User: How does a binder grip a helical surface where greasy side chains sit among charged ones, covering the former without leaving the latter unpaired? The target is a DUF1797 family protein from Limosilactobacillus, and the binder is a nanobody.

Target: MIREKGMSLAEQSELVKIVKRLEAMQDDRSRNRQSRTFTMFGVAVCDVTYLHDEGIFILVQLDNSERYRFDKLDLAAIEIYRCLYDFQESF

Starting nanobody: EVQLVESGGGLVQPGGSLTLSCAASGSIGIIDVMAWYRQAPGKKRELVAGIFLSGRAVYMDSVKGRFTISRDNAKNSVYLQMNSLRAEDTAVYYCAAFVFLPSGGIPIYWGQGTLVTVSS

Expert: Generally, it needs both a close hydrophobic fit and well-placed polar partners. Every structure here is computed, and every binding outcome is inferred from those models, with nothing measured. Numbering is sequential along each chain and follows no antibody scheme. Each candidate is compared with the parent sequence, the best design so far.

User: What does Arg56→Asn + Val58→Met do to the nanobody?

Expert: It is predicted to weaken binding. In the binder's CDR2 loop, Arg56 forms a salt bridge with target Asp74, which short, neutral Asn loses. Met58 keeps valine's contacts with target Asp74 and Leu75 but drops Lys72. The lost charge pair is a plausible cause.

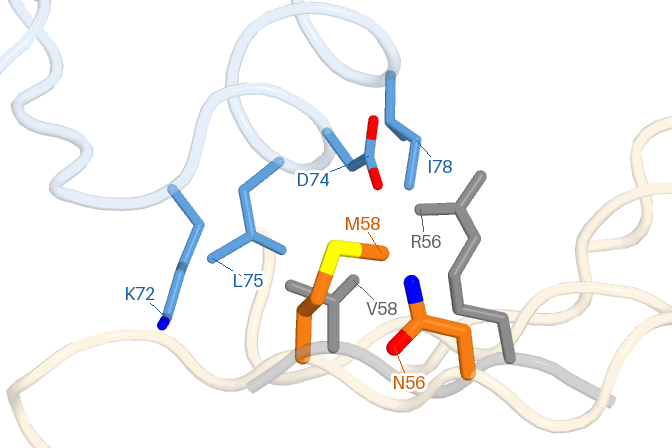
Arg56→Asn + Val58→Met, with old side chains gray, new ones orange, and target Lys72, Asp74, Leu75 and Ile78 blue. Only one of the repeated predictions is pictured each time, with dashes for its possible hydrogen bonds; only those that persist from model to model count as bonds in the text.

User: And Phe52→Asn + Val58→Trp + Ile106→His?

Expert: These are predicted to weaken binding greatly. In the parent sequence, Phe52 of CDR2 covers target Asp74 and Ile78, while Ile106 of CDR3 lies against target Tyr81. The candidate has no reliable placement, so its new contacts are unknown.

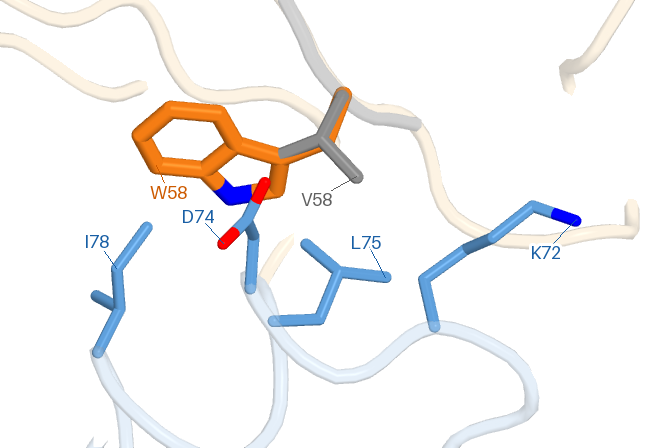
Val58→Trp overlaid on the parent pose, near target Lys72, Asp74 and Leu75.

User: What about Phe52→Asn + Ile108→Asp?

Expert: The pair is predicted to weaken binding sharply. Binder Ile108, in CDR3, nestles against target Tyr81, Arg82 and Tyr85. No trustworthy complex emerges, but making two hydrophobic contact residues polar probably sacrifices packing.

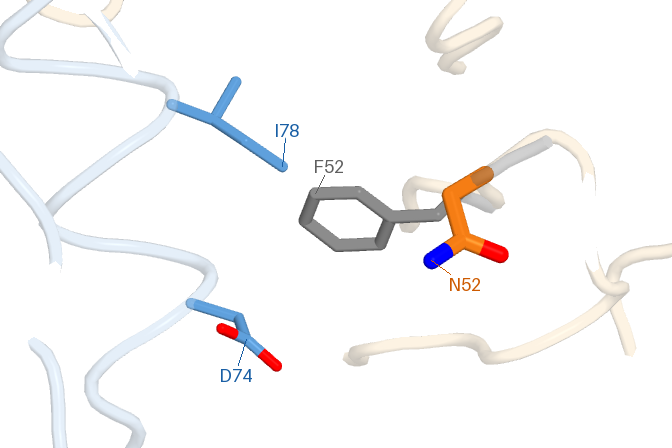
Phe52→Asn overlaid on the parent pose, beside target Asp74 and Ile78.

User: How does Phe52→Lys + Gly104→Tyr fare?

Expert: It is predicted to weaken binding. Lysine could in principle pair with target Asp74, but it gives up the ring against Ile78. Binder Gly104, in CDR3, has no lasting contact, and where either new side chain settles is uncertain.

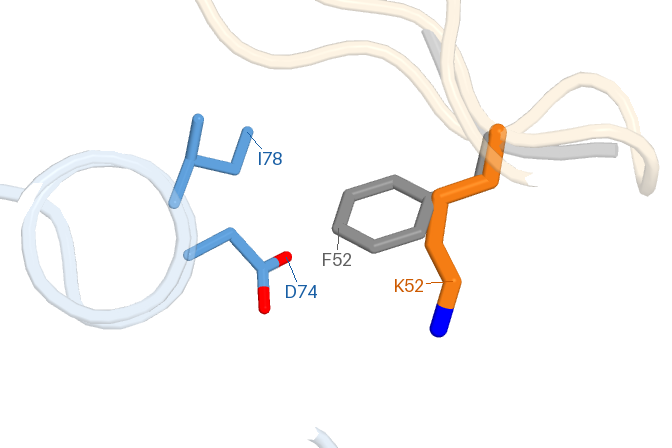
Phe52→Lys overlaid on the parent pose, beside target Asp74 and Ile78.

User: And Phe100→Tyr + Ile108→Tyr?

Expert: This candidate is also predicted to weaken binding. Binder Phe100, in CDR3, has no steady partner, so suspicion falls on position 108, where a ring may fit less well than isoleucine. The model is too uncertain to confirm that.

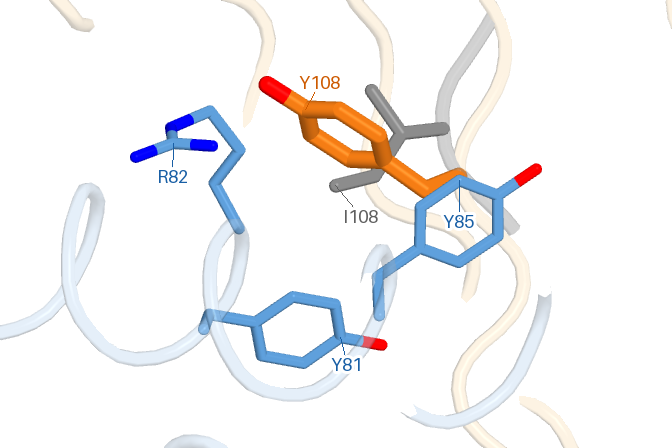
Ile108→Tyr with target Tyr81, Arg82 and Tyr85.

User: What follows from Phe52→Asn + Arg56→Tyr + Tyr59→Phe?

Expert: Together they are predicted to weaken binding severely. Binder Tyr59 only grazes target Lys72 and Leu75, but the other replacements remove both the ring and the charge that meet Asp74. That may be why no dependable arrangement appears.

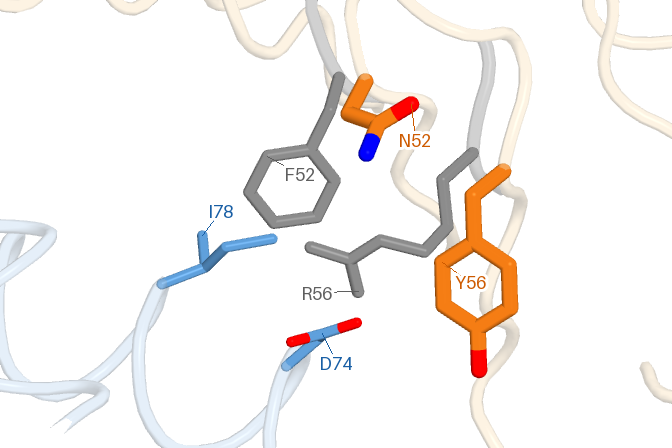
Phe52→Asn + Arg56→Tyr with target Asp74 and Ile78.

User: What about Ile30→Asn + Asp32→Phe, in CDR1?

Expert: Predicted binding is essentially unchanged. Binder position 30 has no lasting contact either way. Phe32 rests on target Met7 and Leu15, where aspartate only brushed Leu15, yet the added contact brings no evident benefit. The parent sequence stays.

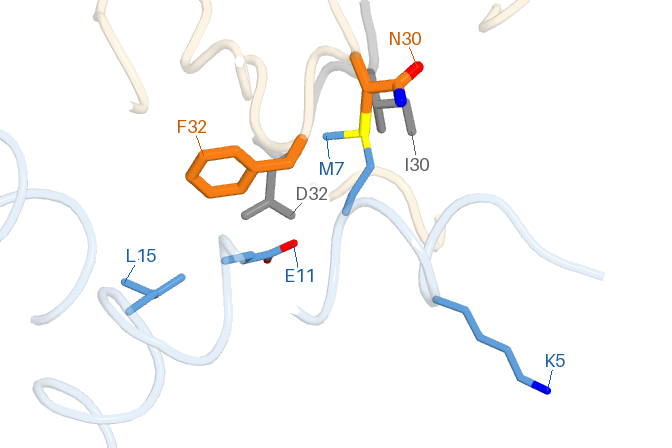
Ile30→Asn + Asp32→Phe with target Lys5, Met7, Glu11 and Leu15.

User: And Val58→Ile + Phe100→Leu + Gly104→Asp?

Expert: This set is predicted to weaken binding greatly. Of these binder residues, only Val58 has steady contacts, and isoleucine is a modest enlargement. With the candidate's placement unresolved, the contacts do not explain so large a loss.

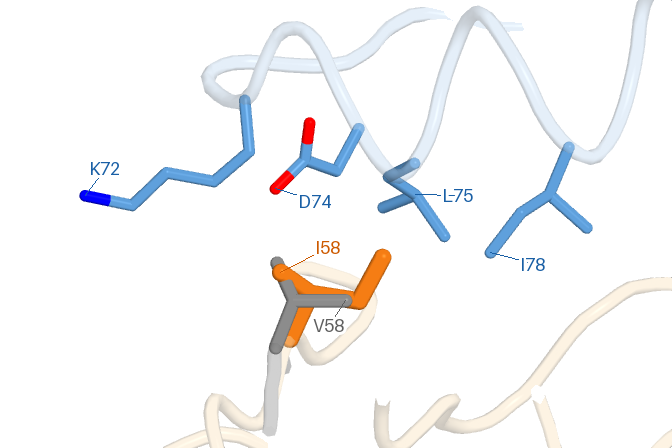
Val58→Ile with target Lys72, Asp74 and Leu75.

User: How about Val58→Tyr + Phe98→Val + Ile108→Glu?

Expert: Binding is predicted to weaken drastically. The binder's Phe98, in CDR3, spans target Ile78 and Tyr81. Shrinking it while adding charge at 108 and bulk at 58 could spoil the fit along the helix, though no credible complex shows how.

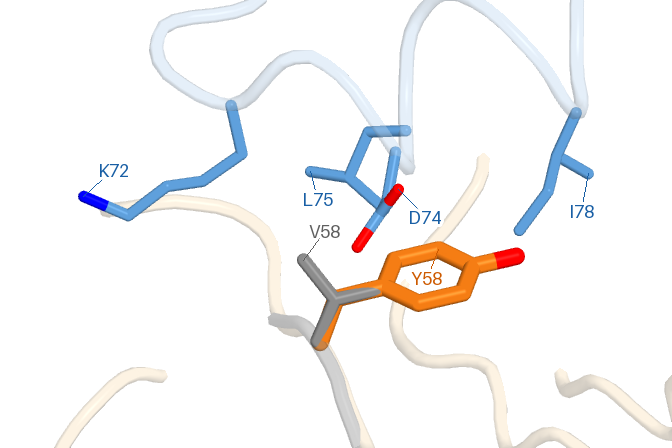
Val58→Tyr overlaid on the parent pose, near target Lys72, Asp74 and Leu75.

User: What does Val33→Ile + Ile106→Leu do?

Expert: It is predicted to strengthen binding, and becomes the parent sequence. Binder Ile33, in CDR1, meets target Ile78 as valine did. Leu106 retains both the packing and the backbone hydrogen bond with target Tyr81. The partners are unchanged, so a snugger hydrophobic fit is the likely gain, from either replacement or both.

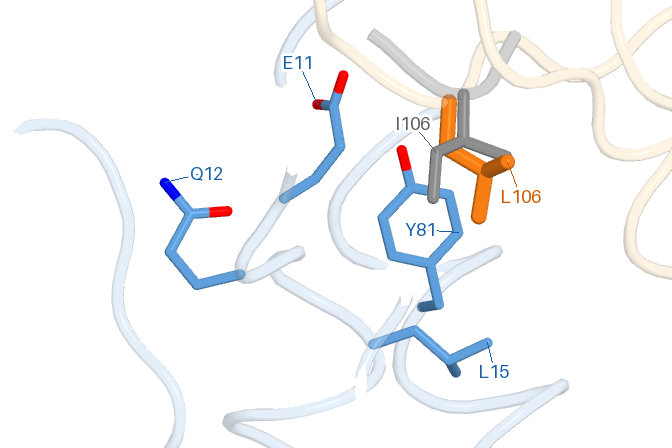
Ile106→Leu with target Glu11, Gln12, Leu15 and Tyr81.

User: From that parent sequence, what about Ser54→Gln + Arg56→Asn + Ile108→Asp?

Expert: They are predicted to weaken binding greatly. Binder Ser54, in CDR2, has no regular partner, so losing the Arg56 salt bridge and Ile108 packing seems the likelier cause. The new contacts cannot be read reliably.

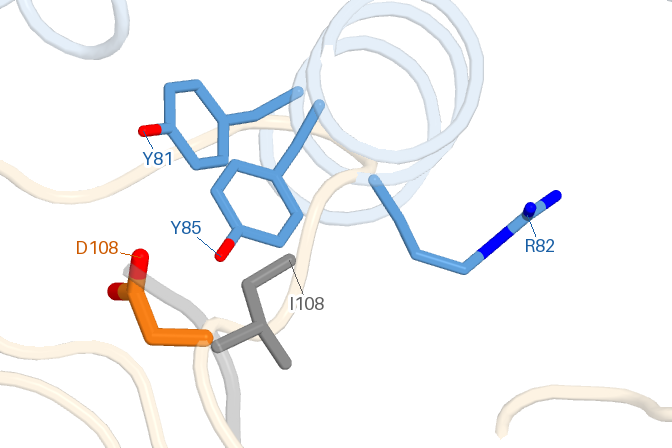
Ile108→Asp overlaid on the parent pose, near target Tyr81, Arg82 and Tyr85.

User: And Ile33→Met + Arg56→His + Ile108→Tyr?

Expert: This combination is predicted to weaken binding sharply. Histidine, shorter and mostly neutral, is probably a poor substitute opposite target Asp74, and two branched packing residues change shape as well. The resulting geometry is uncertain.

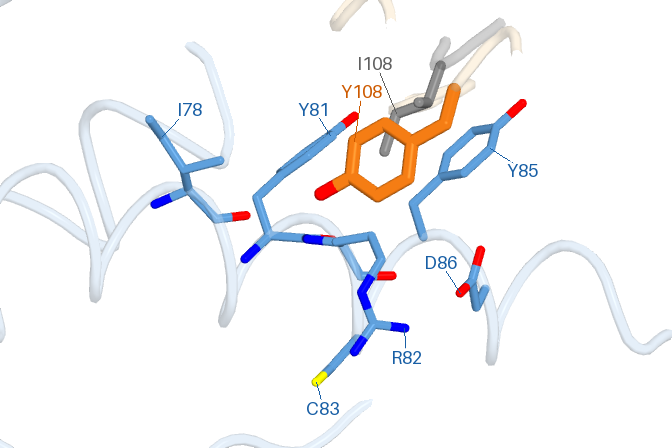
Ile108→Tyr overlaid on the parent pose, near target Tyr81, Arg82 and Tyr85.

User: What happens with Phe52→Ile + Ile108→Glu?

Expert: Binding is predicted to weaken severely. Glutamate might seem a partner for target Arg82, but binder Ile108 also touches two tyrosines, which may favor a nonpolar neighbor. The Phe52 ring goes too, and no convincing pose remains.

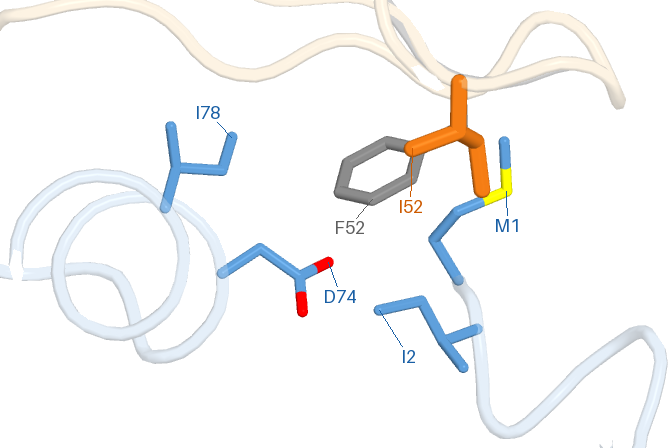
Phe52→Ile overlaid on the parent pose, near target Asp74 and Ile78.

User: And Phe52→Ile + Arg56→Asp + Ile108→Phe?

Expert: These too are predicted to weaken binding greatly. In the parent's orientation, binder Asp56 would face target Asp74, exchanging attraction for likely repulsion. The candidate's own orientation is unclear, and both hydrophobic replacements may contribute.

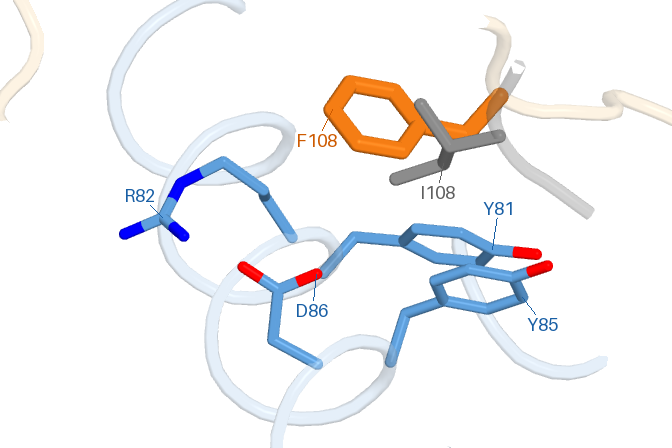
Ile108→Phe with target Tyr81, Arg82, Tyr85 and Asp86.

User: What about Ser54→Asn + Phe100→Pro + Leu106→Pro?

Expert: Predicted binding holds about level, and the parent sequence stays. Binder Pro106 loses leucine's packing and backbone hydrogen bond with target Tyr81, Pro100 only skims the target, and Asn54 stays free. The nanobody shifts, bringing its framework Leu47 against target Glu79 and its Met60 against Phe70 and Leu75, which may compensate.

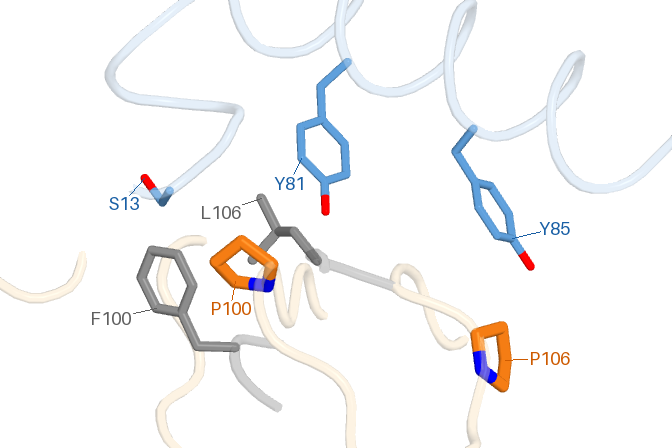
Phe100→Pro + Leu106→Pro near target Ser13, Tyr81 and Tyr85, with the old binder overlaid on the new pose.

User: How does Leu53→Ser + Gly105→Asn + Pro107→Lys fare?

Expert: It is predicted to strengthen binding greatly, and becomes the parent sequence. In CDR3, Gly105 only grazed target Glu11, whereas Asn105 lies against target Glu14 and hydrogen bonds to its backbone, a role well suited to an amide. Lys107 gives up most of proline's contact with target Tyr85, and position 53 in CDR2 remains unengaged. Binder Tyr37 and Leu47 also gain packing on target Glu79, as does Met60 on Phe70. Asn105 is an attractive explanation, but no candidate isolates it.

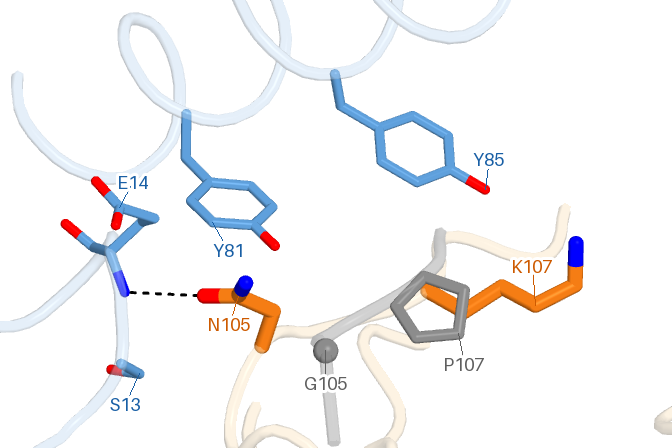
Gly105→Asn + Pro107→Lys with target Ser13, Glu14, Tyr81 and Tyr85.

User: And Asn105→Arg + Leu106→Tyr?

Expert: The pair is predicted to weaken binding. Arg105 loses the hold on target Glu14 despite its complementary charge. Tyr106 still touches target Tyr81, but lacks leucine's backbone hydrogen bond to it and its contact with Leu15. Binder Lys44 also loses a salt bridge with target Glu66. The larger side chains may unseat the loop.

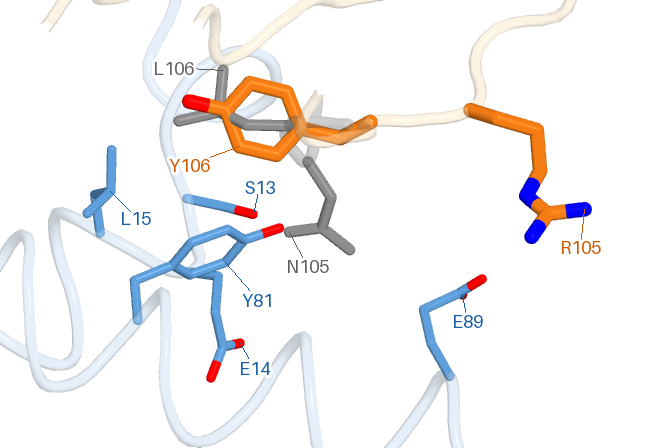
Asn105→Arg + Leu106→Tyr with target Glu14, Leu15 and Tyr81.

User: Which design comes out best overall?

Expert: The one carrying Val33→Ile + Leu53→Ser + Gly105→Asn + Ile106→Leu + Pro107→Lys, a set predicted to strengthen binding greatly over the start, with a confidently modelled interface.

Final nanobody: EVQLVESGGGLVQPGGSLTLSCAASGSIGIIDIMAWYRQAPGKKRELVAGIFSSGRAVYMDSVKGRFTISRDNAKNSVYLQMNSLRAEDTAVYYCAAFVFLPSGNLKIYWGQGTLVTVSS

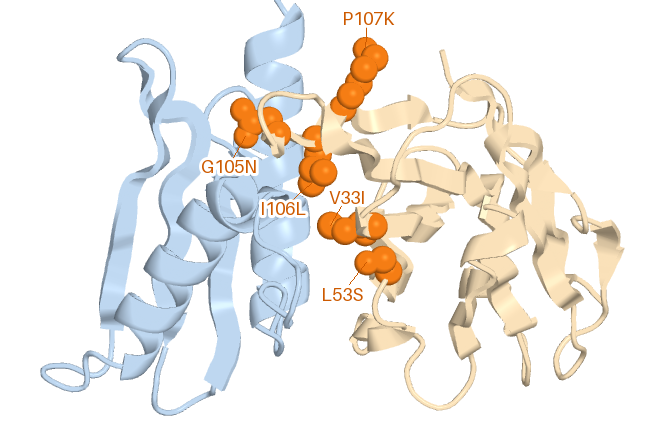
The final complex, with the target pale blue, the binder pale orange and side chains that differ from the start as orange spheres.

User: So what does this target want from a binder?

Expert: The predictions favor a fitted hydrophobic cover over target Leu75, Ile78, Tyr81 and Tyr85. The binder supplies rings at Phe52 and Phe98, and branched aliphatic side chains at Ile33, Leu47, Val58, Leu106 and Ile108, while its Trp110 rests on target Arg82.

Around that cover, they favor polar partners: binder Arg56 for target Asp74, Tyr37 for Glu79, Lys44 for Glu66, Lys64 for Asp71, and Asn105 for the Glu14 backbone.

They argue against removing the ring at binder position 52, losing the positive charge at 56, enlarging 58, or putting acidic or aromatic residues at 108. Every candidate with such a change is predicted to weaken binding, although each carries other replacements too, so these remain patterns across candidates and none is an isolated effect.